The target is a YhbY family RNA-binding protein from Lacticaseibacillus rhamnosus.

Target sequence: MLTGKQKRYLRSLAMTTKPLIQVGKNGLGDAFVAGVKDAIETRELVKISLLPTADDTPQEVADTLQAAIAGLEVAQIIGRTVIVYKQAEKSEHRRISLEVNAR

Starting nanobody, numbered sequentially along its chain: QVQLVESGGGLVQAGGSLRLSCAASGFTFSISIMHWYRQAPGKEREWVAAIISSGSVTHYADSVKGRFTISRDNAKNTVYLQMNSLKPEDTAVYYCNVEVLMRSGYWEDYWGQGTQVTVSS

Modelled complex:
Amino acid sequence: MLTGKQKRYLRSLAMTTKPLIQVGKNGLGDAFVAGVKDAIETRELVKISLLPTADDTPQEVADTLQAAIAGLEVAQIIGRTVIVYKQAEKSEHRRISLEVNAR
Amino acid sequence: QVQLVESGGGLVQAGGSLRLSCAASGFTFSISIMHWYRQAPGKEREWVAAIISSGSVTHYADSVKGRFTISRDNAKNTVYLQMNSLKPEDTAVYYCNVEVLMRSGYWEDYWGQGTQVTVSS
Repeated sequence: MLTGKQKRYLRSLAMTTKPLIQVGKNGLGDAFVAGVKDAIETRELVKISLLPTADDTPQEVADTLQAAIAGLEVAQIIGRTVIVYKQAEKSEHRRISLEVNAR
Repeated sequence: QVQLVESGGGLVQAGGSLRLSCAASGFTFSISIMHWYRQAPGKEREWVAAIISSGSVTHYADSVKGRFTISRDNAKNTVYLQMNSLKPEDTAVYYCNVEVLMRSGYWEDYWGQGTQVTVSS
């Protein structure tokens, strides 16, 4: 579980990070979850935006991902964006988690 | 115009030591996480070590733990790799690496040109 200092660090990075993944009409199926899982392994912090055509809510996105991806944490929900964080499984992919863990 | 320039490589006998340096410019070094990687001929590039922005926390690949020490000097924009008890298996080109969050909002990886380390048996 992320501490307040850890969340503050992640939110500061997210302020200037562009959304990497978008949710549209096709919703939150296996392809979406797999895409997030792959992206978060190399980035550790992923900003997800919901397109105007999406039927899902940001909270539903967050809940779906937390249930599907072990160790994934929600750093922020703001407007139509969801910011998720997970320490990479492979040590060579660990980047911002090294800073997070030191806070 | 991010630049990373490694130096300090060379030929050393097994059991010997070398200290690598990486001079950095073109980005805010003091908030960046720095890494060392290496690549032996015919092998994939492998991660060696990482150091957080403050220098207070370091991480190492199992193959180098206890022998290599990563450090940094934020006043000199330089990261170091002290390599002790060198083995022939450590022979590789050593690269420093940084991932930078660009103004575009995208993360980009930058690599130096590398410095050759050769450990003779």

All structures and effects described here are computed predictions, and none has been checked by experiment.

The first step, Ser53Phe in the binder's CDR2, is expected to reduce affinity. A small hydroxyl side chain gives way to a bulky aromatic ring. Neither the starting nanobody nor the mutant can be placed reliably on the target, so contacts cannot explain the loss. The starting design remains the running best.

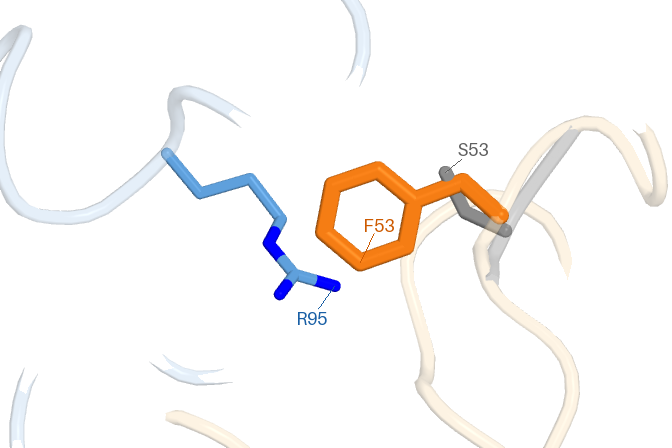
Ser53Phe near target Arg95, with the old binder laid onto the new pose, the old side chain in gray, the new one in orange and the target in blue. Here and below, any dashes link polar atoms that lie close in one sampled model; the text goes by what most predictions agree on, which may be fewer bonds.

Ile52Lys, also in CDR2, is disfavored by the calculation. It exchanges a branched hydrophobic side chain for a flexible, positively charged one. The position may prefer a nonpolar residue, but with no dependable binding mode for either version, this is only an inference. Ile52 stays.

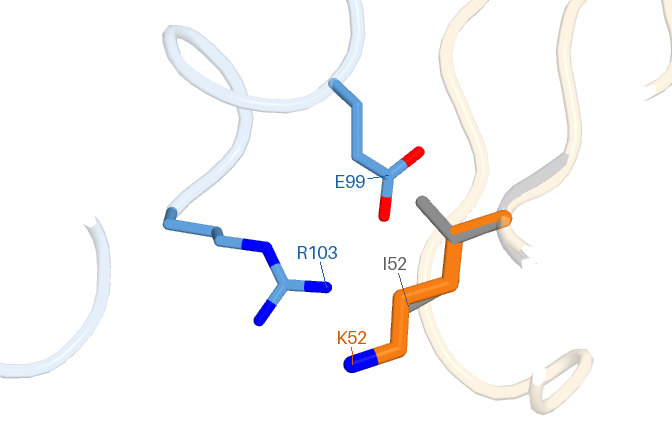
Ile52Lys with target Glu99 and Arg103, the old binder superimposed on the new pose.

With Gly105Gln, in CDR3, predicted affinity falls. Glutamine adds a long polar side chain and narrows the range of backbone angles open to the loop. The complex remains too uncertain to assign the loss to any contact, and the mutation is dropped.

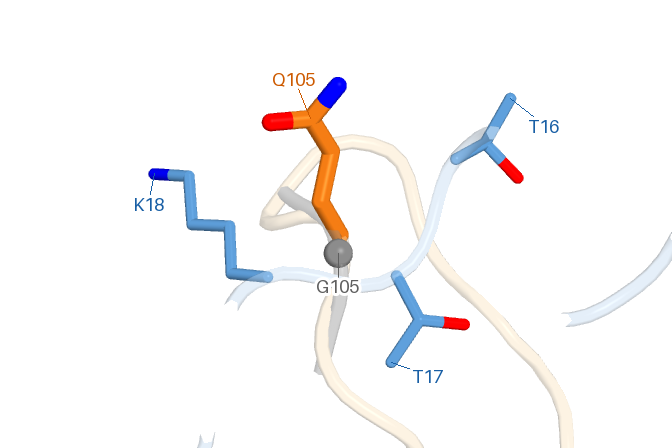
Gly105Gln beside target Thr16, Thr17 and Lys18.

Gly105Thr, at the same position, gives a predicted loss, again without a well-defined complex. Threonine is short and branched where glutamine is long and flexible, so their shared result suggests that what matters is the removal of glycine. The running best is unchanged.

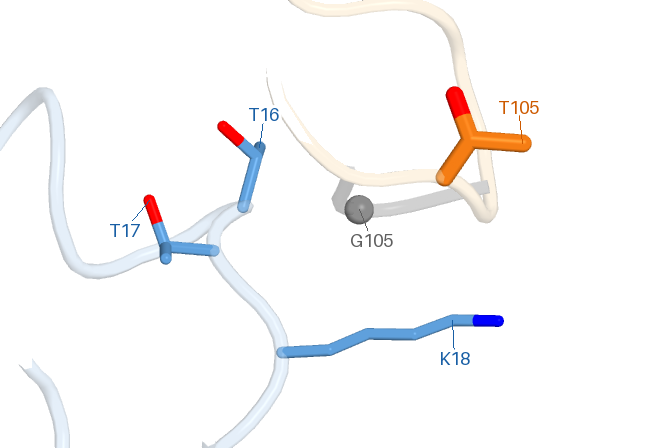
Gly105Thr beside target Thr16, Thr17 and Lys18.

Tyr106Leu, one residue further along CDR3, is expected to enhance affinity. The binder now adopts a pose that can be interpreted, in which Leu106 only grazes target Lys18. So light a contact hardly explains the gain; the smaller side chain may instead let the loop settle against the target. Tyr106Leu is carried forward as the running best.

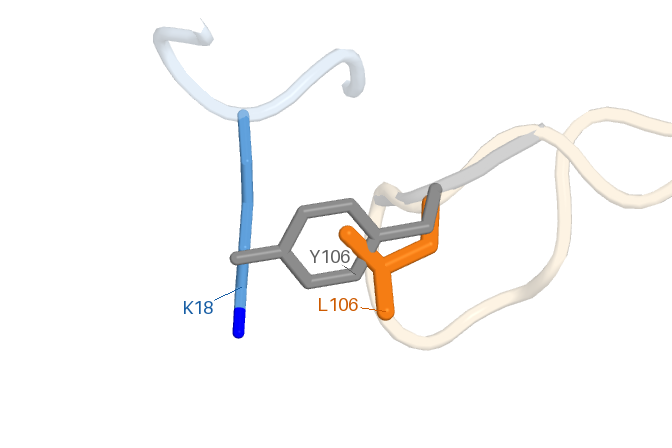
Tyr106Leu with target Lys18.

Val57Ile, in CDR2, lowers predicted affinity. In the running best, Val57 makes marginal contact with Ala102 in a target helix. With one more methylene group at this position, the model no longer places the binder reliably. Space may be limited here, although the original contact is too slight to establish that. Valine is retained.

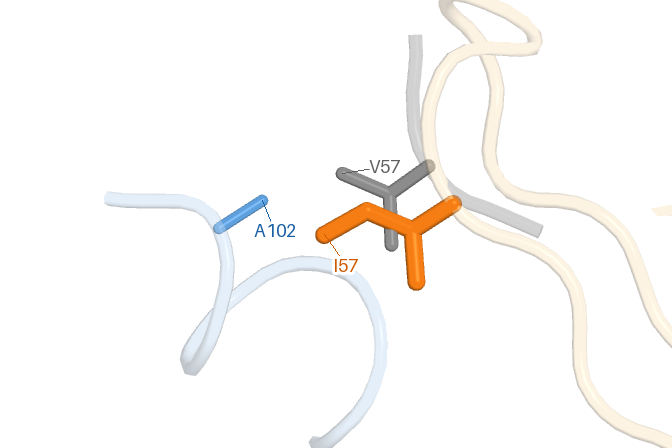
Val57Ile with target Ala102.

Ser104Ala, in CDR3, produces a large predicted loss. The backbone of Ser104 forms a hydrogen bond to target Lys18, whereas the mutant has no clear binding mode. Alanine has the same backbone groups, so the effect is probably indirect: the serine hydroxyl may help to shape or solvate the loop. The mutation is discarded.

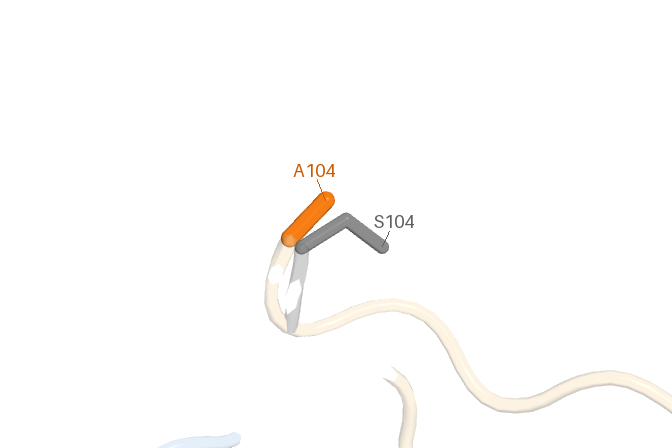
Ser104Ala, with no target residue close enough to be drawn.

Ile33Pro, in CDR1, is strongly favored by the calculation. Ile33 lies against target Arg95 and Glu99, and Pro33 keeps only the contact with Glu99. Elsewhere, the backbone of binder Trp107 gains a hydrogen bond to target Arg43. A plausible reading is that the compact, rigid proline lets neighboring loops sit better, so a mutation can give up a local contact and still improve the whole interface. Ile33Pro joins Tyr106Leu in the running best.

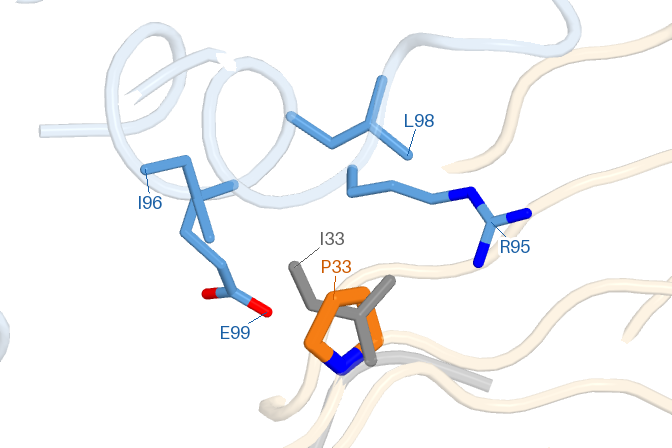
Ile33Pro with target Arg95, Ile96, Leu98 and Glu99.

With Glu99Ser, in the binder's CDR3, predicted affinity falls sharply. Binder Glu99 forms a salt bridge with target Arg43 and rests against target Arg95. Serine is uncharged and probably too short to fill the space beside these arginines, and the mutant cannot be positioned with confidence. The running best keeps its glutamate.

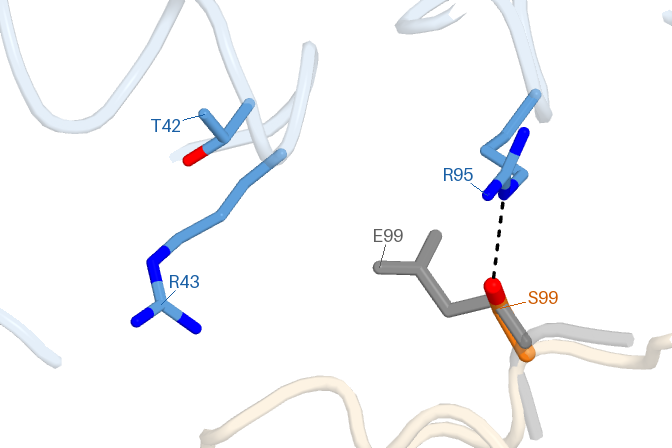
Binder Glu99Ser with target Thr42, Arg43 and Arg95.

Ser53Arg, in CDR2, is expected to reduce affinity greatly. Ser53 hydrogen-bonds to target Glu99 through both its backbone and its side chain, while the arginine variant lacks a reliable pose. A positive charge might seem a natural partner for glutamate, but a long side chain probably cannot reproduce this close-range geometry. Bulk could also account for the earlier phenylalanine result. Ser53 is kept.

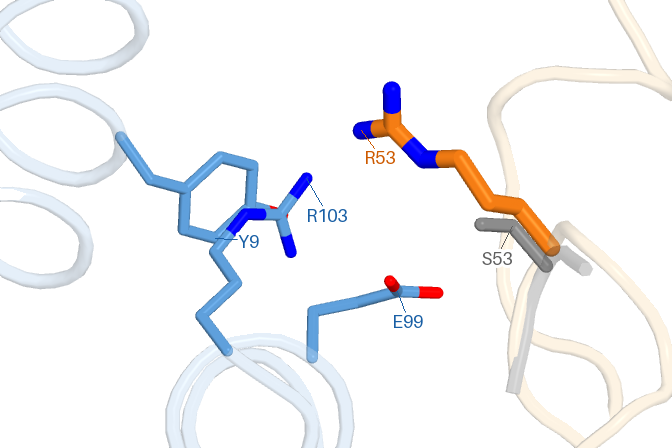
Ser53Arg with target Tyr9, Glu99 and Arg103.

Ser104Val, in CDR3, is strongly disfavored. The running best has the backbone hydrogen bond from Ser104 to target Lys18, but with valine the binding mode becomes uncertain. Like alanine, valine lacks a hydroxyl, and its branching may further restrict the loop. It is not adopted.

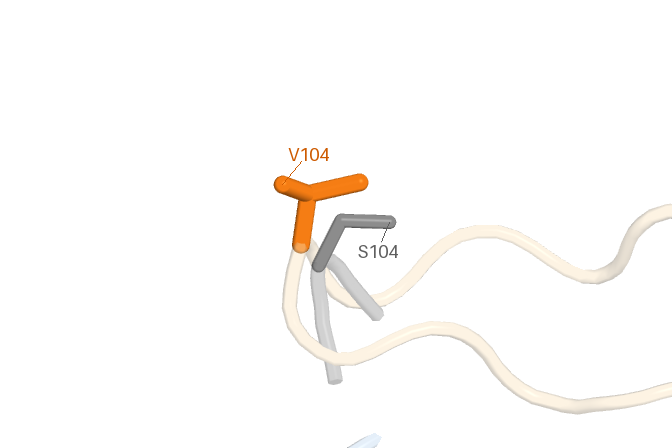
Ser104Val, with no target residue within drawing range.

Ser104Leu brings a large predicted loss. Here the contacts can be compared directly: the backbone hydrogen bond to target Lys18 disappears, and leucine merely brushes that residue. Nonpolar side chains of three sizes have now fared poorly, which points to a need for serine's polarity or conformational preferences. Ser104 remains.

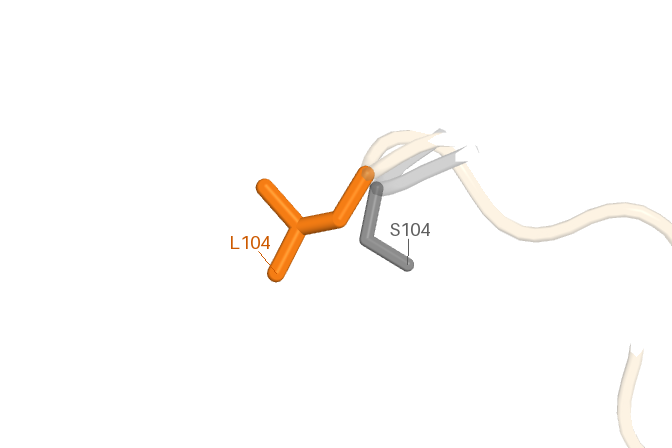
Ser104Leu, with no target residue near enough to appear.

With Gly105Tyr, in CDR3, predicted affinity drops steeply. Gly105 forms a main-chain hydrogen bond with the main chain of Lys18 in a target loop, and the mutant yields no trustworthy complex. Such pairing requires a close approach and suitable backbone angles. A side chain may hinder either, which would also fit the glutamine and threonine results. Glycine stays.

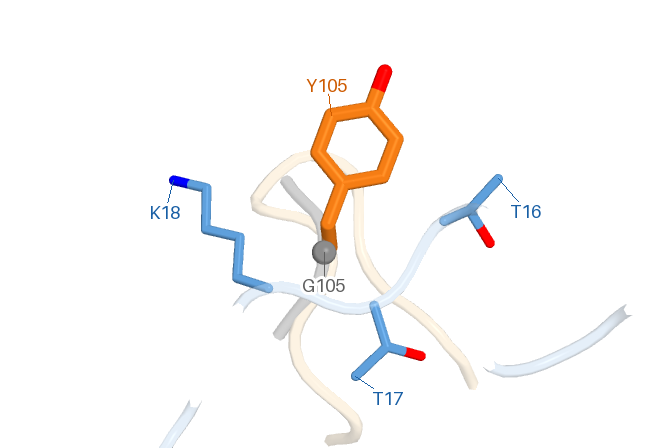
Gly105Tyr beside target Thr16, Thr17 and Lys18.

Asn97Asp, at the base of CDR3, is disfavored by the calculation. The hydrogen bond from Asn97 to target Arg95 becomes a salt bridge, so the contacts alone do not explain the loss. One possibility is that stripping water from the new carboxylate costs more than the ion pair returns. The running best retains Asn97.

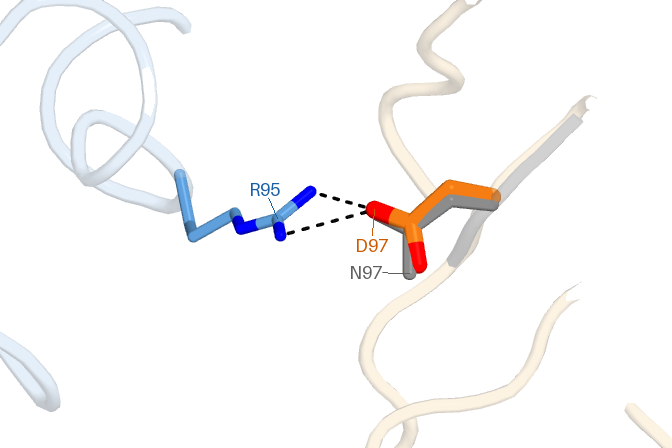
Asn97Asp with target Arg95.

Glu99Trp, in the binder's CDR3, gives a predicted gain. The salt bridge to target Arg43 is lost, and tryptophan lies against both Arg43 and Arg95. Hydrogen bonds from binder Tyr37 and Asn97 to target Arg95 also disappear, as does the one from the binder's Trp107 backbone to target Arg43. A broad indole ring suits arginine through van der Waals and cation–π interactions, which may outweigh these losses. Taken with the serine result, this suggests that filling the site matters more than matching its charge. Glu99Trp enters the running best.

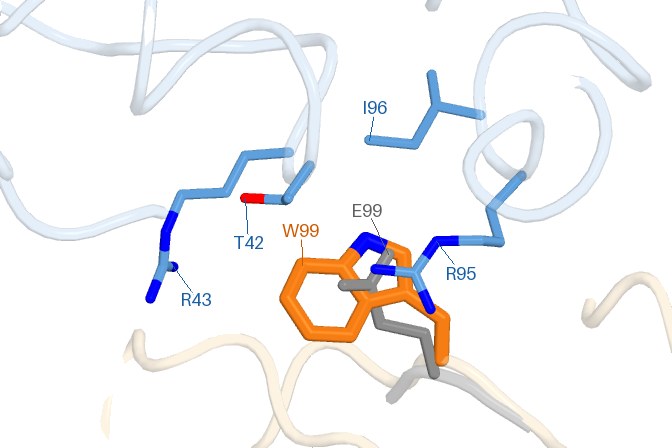
Binder Glu99Trp with target Thr42, Arg43, Arg95 and Ile96.

Leu101Phe, in CDR3, is expected to reduce affinity substantially. Leu101 makes a hydrophobic contact with target Leu13, whereas phenylalanine meets target Thr16 and Thr17 instead. Binder Trp99 gains a contact with target Ile96, but this does not compensate. The larger, flatter ring appears to fit poorly beside Leu13 and to shift toward more polar partners. Leucine is retained.

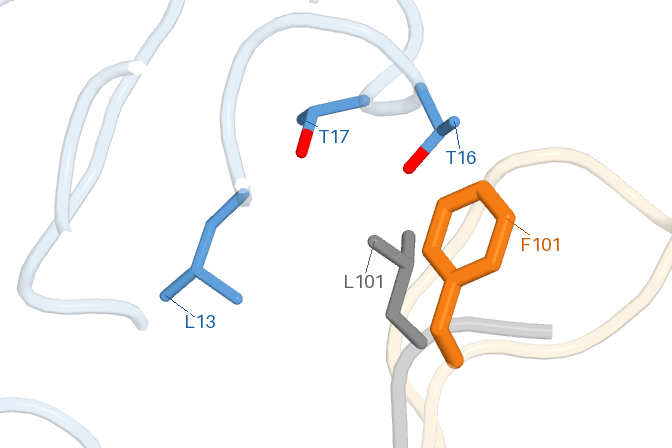
Leu101Phe with target Leu13, Thr16 and Thr17.

The best design overall is Ile33Pro/Glu99Trp/Tyr106Leu. It shows a large predicted gain over the starting nanobody, and its interface is modelled with confidence.

Final sequence: QVQLVESGGGLVQAGGSLRLSCAASGFTFSISPMHWYRQAPGKEREWVAAIISSGSVTHYADSVKGRFTISRDNAKNTVYLQMNSLKPEDTAVYYCNVWVLMRSGLWEDYWGQGTQVTVSS

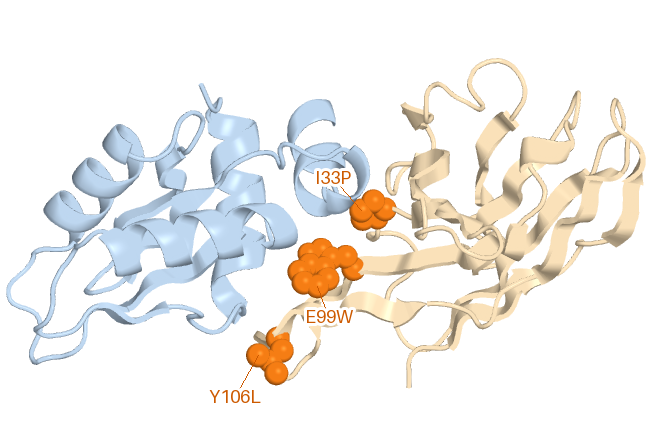
The final complex, with the target in pale blue, the binder in pale orange and the side chains from Ile33Pro/Glu99Trp/Tyr106Leu as orange spheres.

The predictions favor a binder that covers the target's largely helical stretch from Ser91 to Glu99 with close-fitting side chains and well-placed polar groups. Target Arg95 is central: binder His35 and Trp99 lie against it, and binder Asp109 supplies a salt bridge. The large aromatic at binder position 99 also reaches target Arg43. Target Glu99 is best met by a compact Pro33 and a small, hydrogen-bonding Ser53, while binder Ile52 and His59 cover target Leu98. Framework aromatics contribute too, with Trp47 against target Ser91 and Glu92, and Tyr37 contacting Glu92 and hydrogen-bonding to its backbone.

At the target's Leu13 to Lys18 segment, the calculation favors hydrophobic contact combined with backbone pairing. Binder Leu101 and Trp107 meet target Leu13, and Trp107 also touches target Ile96 and hydrogen-bonds to target Thr17. The CDR3 residues beside target Lys18 do best as serine at 104, glycine at 105 and leucine rather than tyrosine at 106.

The binder changes to avoid, according to these predictions, are nonpolar replacements for Ser104, side chains at 105, added bulk at 53, 57 or 101, lysine at 52 and a residue as small as serine at 99. An opposite charge is not enough to raise predicted affinity, as arginine at 53 and aspartate at 97 show; on this surface, fit and loop geometry appear to count for more.